The target, an L,D-TPase catalytic domain-containing protein: MPTLVFSNAYRTLAWPALGLKWSARSGPWGEGELPAGRYLIGRREIVPYSSRVPEGFRDGSGQGYFVPIYPTFPTHRGKDGRLGIHPDGNKPGTRGCIGIQREHAKDFYEHIVKTPINAHLTLEVR

The starting design, a 63-residue minibinder: QSEEEREFIEQRARDILENLRMAYGNTNFTAAELVRAFRESFGPEFDAERLERVFQALLELYQ

Co-folded model of the target and the binder:
Amino acid sequence: MPTLVFSNAYRTLAWPALGLKWSARSGPWGEGELPAGRYLIGRREIVPYSSRVPEGFRDGSGQGYFVPIYPTFPTHRGKDGRLGIHPDGNKPGTRGCIGIQREHAKDFYEHIVKTPINAHLTLEVR
Amino acid sequence: QSEEEREFIEQRARDILENLRMAYGNTNFTAAELVRAFRESFGPEFDAERLERVFQALLELYQ
């Protein structure tokens, strides 16, 4: 059972064990939607909620975060840029990352950082 | 070790280092710390000596 499930079709990021869902989308910019498959989540490499992230990763407060994801399969995605989960910016959509609807993106962050730093967290993209 | 596996390791190692630098700034990471992070993320089956060589090269590149 993956920790998180992202559905391109339903535009939802779900955390089944917690019974939580957030509206989220991947693409349509850049190389489009993330390919289906399994990804690891870089819990230790999370860029914390701050002003340290690019504007495109910020919610409406001027702060944001970046939760890295790593494909476990060969893919061209991420070769020229990082893949992750972050707040959707001013313009709806991403260049391929998972952007969580701005109004709820911080809530996701608050849950993910409660996991142990050494937790093995996984994401299935559908 | 296939070419595909080599490319996977090199790309994921770069990802981890870049993400750590974003998360913690230009902290002086050691190759050993980066190998540990890689293996915690992707599993212990990845050869530590090979990973250390990859991360050492990346650290030199980013200086």
């Amino acid at each position: 059972m993956p920790t998180l499930v992202f559905s391109n079709a339903y535009r939802t990021l779900a955390w089944p064990a917690l019974g939580l869902k957030w509206s989220a989308r991947s693409g349509p910019w850049g190389e489009g939607e993330l390919p289906a498959g399994r990804y690891l989540i870089g819990r230790r490499e999370i860029v914390p909620y701050s002003s340290r992230v690019p504007e495109g990763f910020r919610d409406g407060s001027g702060q944001g975060y970046f939760v890295p994801i790593y494909p476990t399969f060969p893919t061209h995605r991420g070769k020229d840029g990082r893949l992750g989960i972050h707040p959707d910016g001013n313009k709806p959509g991403t260049r391929g990352c998972i952007g969580i609807q701005r109004e709820h993106a911080k809530d996701f962050y608050e849950h993910i950082v409660k996991t142990p730093i050494n937790a093995h967290l996984t994401l299935e993209v559908r | 070790q296939s070419e595909e596996e080599r490319e996977f390791i090199e790309q994921r190692a770069r990802d981890i280092l870049e993400n750590l630098r974003m998360a913690y700034g230009n902290t002086n990471f050691t190759a050993a710390e980066l190998v540990r992070a890689f293996r915690e993320s992707f599993g212990p089956e990845f050869d530590a000596e090979r990973l250390e060589r990859v991360f050492q090269a990346l650290l030199e590149l980013y200086q």

The target site combined strands and loops. Leu40, Phe66, Pro68, Tyr70 and Pro71 offered a largely nonpolar strand surface, while the loops carried Glu45, the stretch from Thr72 to His76, and several basic residues, including Arg44, Arg52 and Arg82. All structures and effects on binding were computed with a model, and none was measured.

## Mutant 1: Q11E

Q11E, in the binder's first helix, left predicted binding about the same. The model could not place either the start or this mutant reliably on the target, so there were no contacts to interpret. The start remained the incumbent.

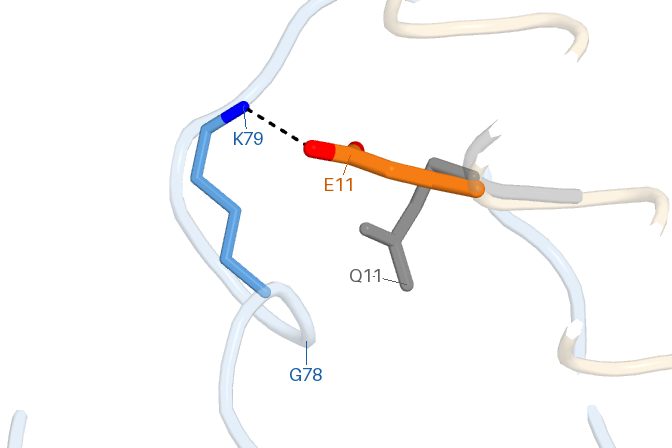
Q11E, with the old side chain in gray, the new one in orange, and target Gly78 and Lys79 in blue. In every panel, a dashed line is a polar contact in that particular model; a bond that most other predictions lack is treated as absent in the text.

## Mutant 2: M22S

M22S, further along that helix, was predicted to weaken binding and was dropped. It traded a long nonpolar side chain for a small polar one, but with both placements uncertain, no contact could explain the loss.

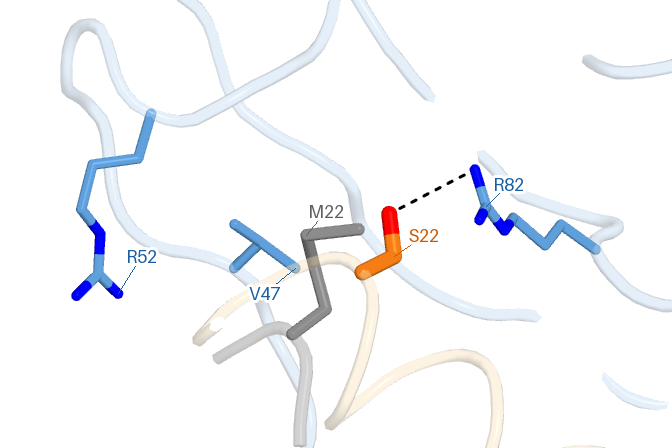
M22S beside target Val47, Arg52 and Arg82.

## Mutant 3: A37R

With A37R, in the second helix, the design was more likely to bind, by the model, and became the incumbent. The binder now had a well-defined placement, its Arg37 forming a salt bridge with target Glu45. That pairing presumably outweighed any repulsion from nearby target Arg44.

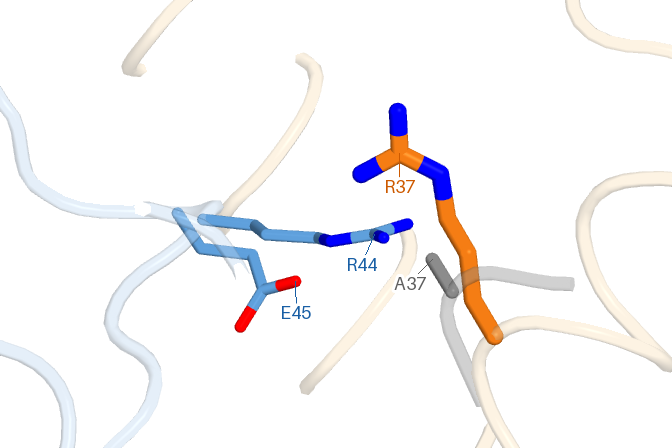
A37R with target Arg44 and Glu45.

## Mutant 4: E40S

E40S, a helical turn away, brought a predicted loss and was not kept. Binder Glu40 had formed a salt bridge with target Arg44, whereas serine only grazed target Leu40. Losing the charge pair was the likely cause, although binder Phe8 also came away from target Thr72 and Phe73.

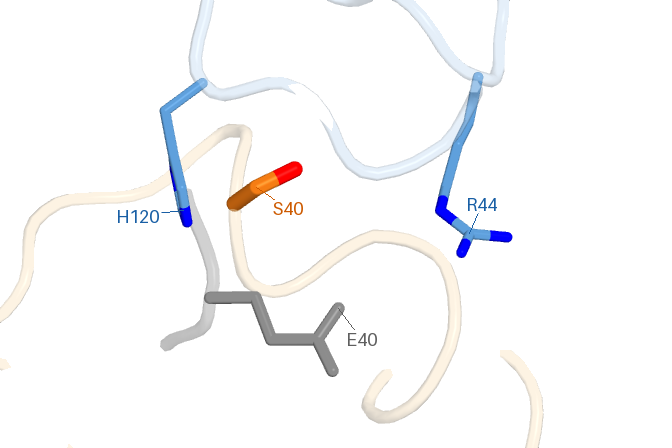
E40S near target Arg44 and His120.

## Mutant 5: R12V

Predicted affinity fell sharply with R12V, in the first helix, and the incumbent stood. Binder Arg12 had rested against target Pro71; with valine, the whole binder's placement became uncertain. A short, branched side chain probably lacked the necessary reach, and valine is also a poorer helix former.

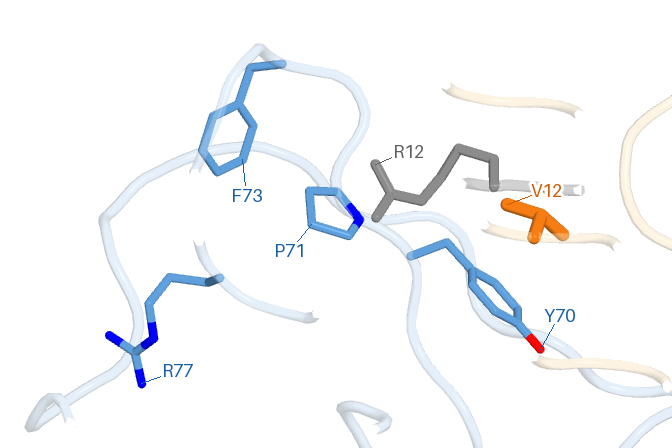
R12V among target Tyr70, Pro71, Phe73 and Arg77.

## Mutant 6: Q11E

Q11E, this time on the A37R background, was predicted to strengthen binding and was carried forward. Binder Gln11 had hydrogen-bonded to the backbone of target Gly78. Glutamate instead lay against target Pro74 and hydrogen-bonded to the backbone of Thr75 and His76 and the Thr75 side chain, plausibly because a carboxylate is such a good acceptor. Binder Glu4 and Asn19 also gained contacts with target Pro74 and Arg82, respectively. The same substitution had been neutral earlier, suggesting that it helped only once the binder was seated.

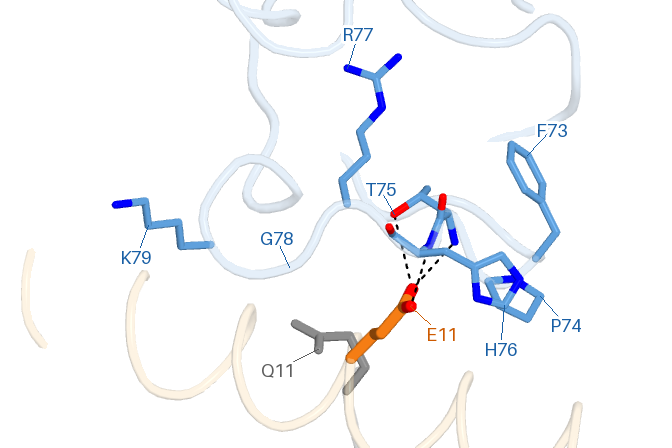
Q11E along the target loop from Phe73 to Lys79.

## Mutant 7: S41L

S41L, in the second helix, produced a large predicted gain and joined A37R and Q11E in the incumbent. Binder Ser41 had scarcely reached target Leu40 and His120, but leucine nestled against target Leu40 and Tyr70. Burying this nonpolar surface probably accounted for the gain. Elsewhere, binder Arg14 met target Lys79, and binder Ala23 left target Val47.

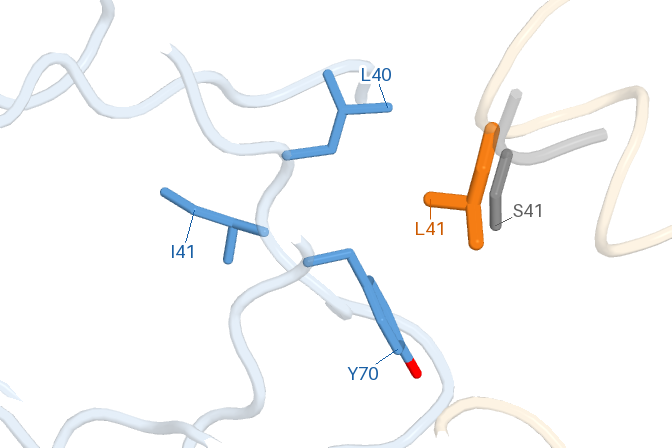
S41L with target Leu40, Ile41 and Tyr70.

## Mutant 8: R12K

R12K was inferior by the score and was set aside. Binder Arg12 had by now lain across target Tyr70 and Pro71 while hydrogen-bonding to the Phe73 backbone. Lysine kept the Pro71 contact and bonded to the backbone of both Pro71 and Phe73, but lost Tyr70; binder Asn19 also lost its packing against target Arg82. Positive charge alone was apparently insufficient, and arginine's length and flat guanidinium group may have mattered.

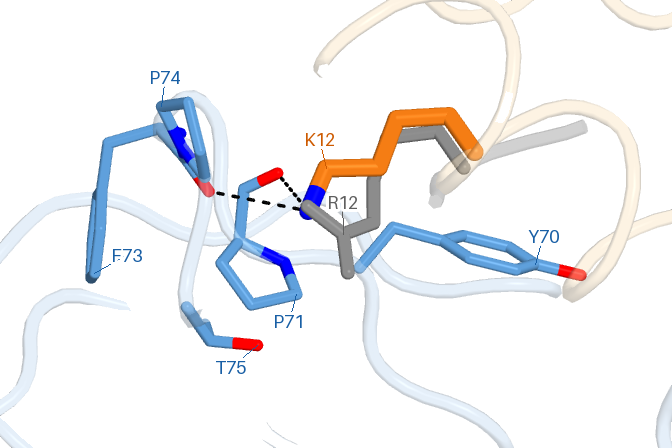
R12K beside target Tyr70, Pro71 and Phe73 to Thr75.

## Mutant 9: D15V

D15V, in the first helix, made little difference to predicted affinity and was not adopted. Both side chains leaned on target Tyr70, so that contact seemed not to need a charge. Binder Glu7 lost its hydrogen bond to target His76, and binder Phe8 and Glu11 left target Pro74, without evident net cost.

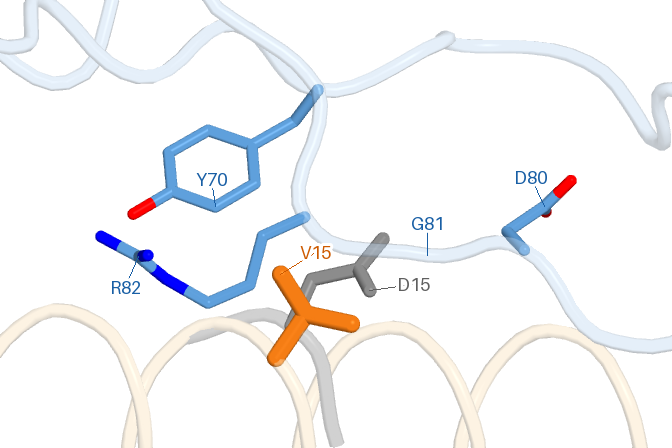
D15V near target Tyr70, Asp80, Gly81 and Arg82.

## Mutant 10: R14K

The neighboring substitution R14K scored about level with the incumbent, which stayed. Binder Arg14 had touched target Lys79, whereas lysine only brushed target Gly78. A contact between two positively charged residues may have been worth little to begin with.

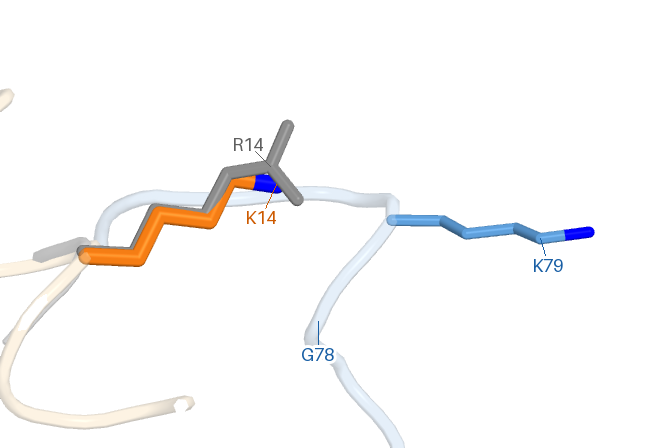
R14K with target Gly78 and Lys79.

## Mutant 11: L20E

Predicted binding was essentially unchanged by L20E, in the first helix, so leucine was retained. Both side chains contacted target Glu45, but glutamate brought a like charge close to it. A new salt bridge between binder Glu18 and target Arg82 may have offset the repulsion.

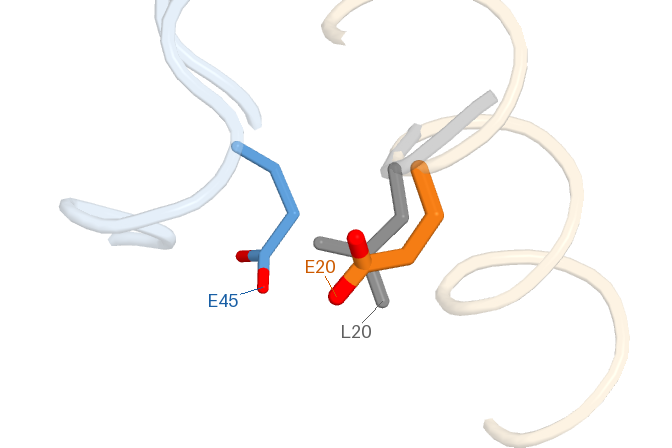
L20E next to target Glu45.

## Mutant 12: L41I

L41I was about as likely to bind as the incumbent, by the model, and did not replace it. Isoleucine covered target Leu40 and Tyr70 as leucine had, suggesting that this patch needed nonpolar bulk more than a particular branching pattern.

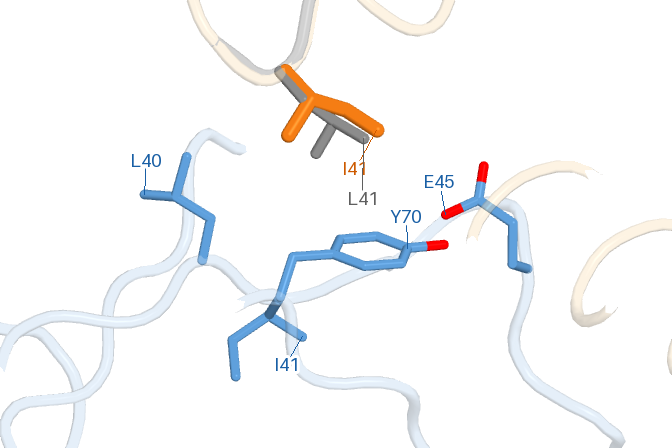
L41I among target Leu40, Ile41, Glu45 and Tyr70.

## Mutant 13: F42E

Predicted affinity decreased with F42E, in the second helix, and the mutant was discarded. Binder Phe42 had shared the target's Leu40 and Tyr70 patch, but glutamate made only glancing contact with Leu40. A carboxylate was probably a poor replacement for an aromatic ring on this surface. Binder Glu7 and Phe8 also lost contacts with the target's Thr72 to His76 loop.

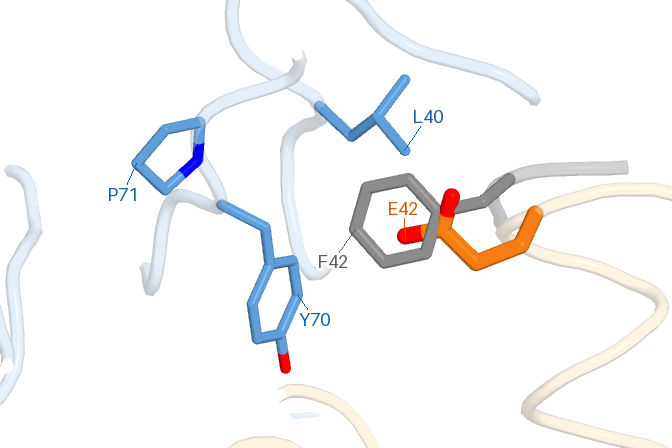
F42E with target Leu40, Tyr70 and Pro71.

## Mutant 14: L41Y

L41Y gave neither a clear predicted gain nor a loss, and leucine stayed. Tyrosine preserved the packing against target Leu40 and Tyr70, reached target Gly42 and Glu45, and hydrogen-bonded to Glu45 and the backbone of Arg43 and Arg44. Those bonds perhaps only repaid the cost of stripping water from the polar groups.

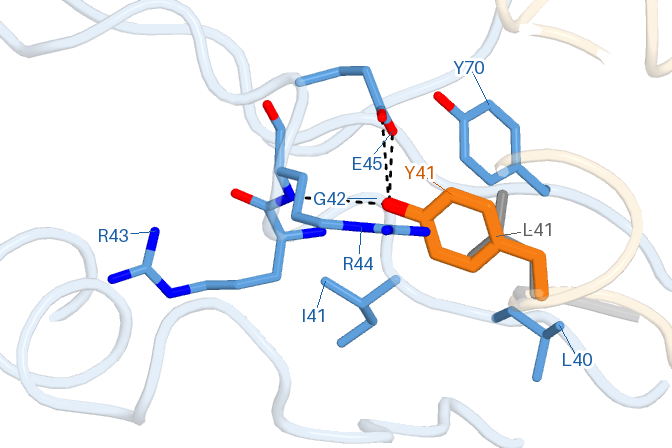
L41Y alongside target Leu40 to Glu45 and Tyr70.

## Mutant 15: M22F

By the score, M22F was comparable to the incumbent, and it was not taken forward. Binder Met22 had lain against target Arg82, with its backbone hydrogen-bonded to target Arg52. Phenylalanine exchanged these for target Val47, Pro54, Phe57 and Phe66, a nonpolar set of apparently similar value.

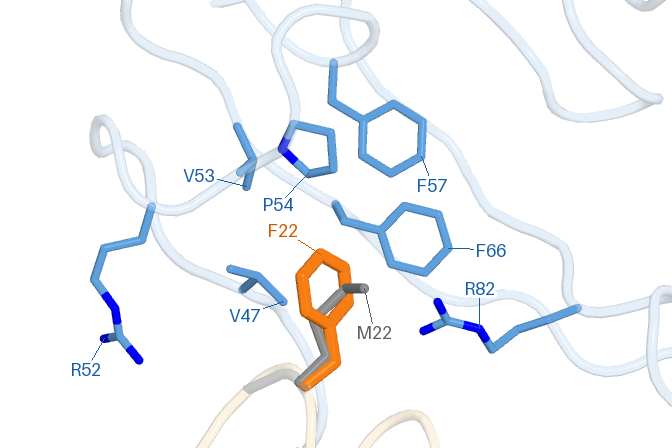
M22F amid target Val47, Arg52, Pro54, Phe57, Phe66 and Arg82.

## Mutant 16: N19W

The model predicted weaker binding for N19W, in the first helix, so asparagine remained. Binder Asn19 had fitted against target Glu45, Pro68 and Arg82, hydrogen-bonding to Tyr70 and Arg82. Tryptophan touched a wider surface, including target Val47 and Phe66, but made neither bond. Binder Glu7, Phe8 and Glu11 lost the same contacts as in the neutral D15V mutant, so the missing bonds or the ring's bulk seemed the likelier cause.

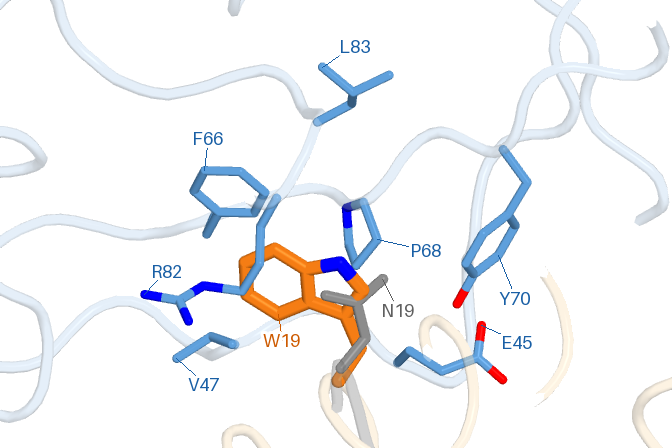
N19W with target Glu45, Val47, Phe66, Pro68, Tyr70 and Arg82.

## The final design and the target's preferences

The best design of the series was mutant 7, which carried Q11E, A37R and S41L and was far superior to the start by the score: QSEEEREFIEERARDILENLRMAYGNTNFTAAELVRRFRELFGPEFDAERLERVFQALLELYQ

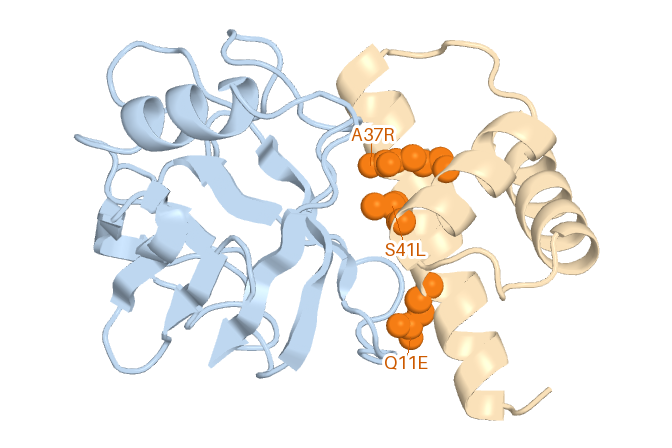
The whole final complex, with the target in pale blue, the binder in pale orange, and side chains that differ from the start as orange spheres.

On the binder's second helix, the predictions favored hydrophobic bulk over target Leu40 and Tyr70: leucine, isoleucine or tyrosine at position 41, and phenylalanine at 42. Beside that patch they favored complementary charges, with binder Arg37 facing target Glu45 and binder Glu40 facing target Arg44.

On the first helix, they favored glutamate at 11 to accept hydrogen bonds from the target's Thr75 and His76 backbone, arginine at 12 to span target Tyr70, Pro71 and Phe73, and a compact hydrogen-bonding asparagine at 19. Binder positions 14, 15 and 20 tolerated the substitutions tried, and 22 accepted methionine or phenylalanine.

The predictions argued against serine at binder positions 40 and 41 and, with less structural support, at 22. They also disfavored valine or even lysine at 12, glutamate at 42, and tryptophan at 19, where touching more of the target did not translate into stronger predicted binding.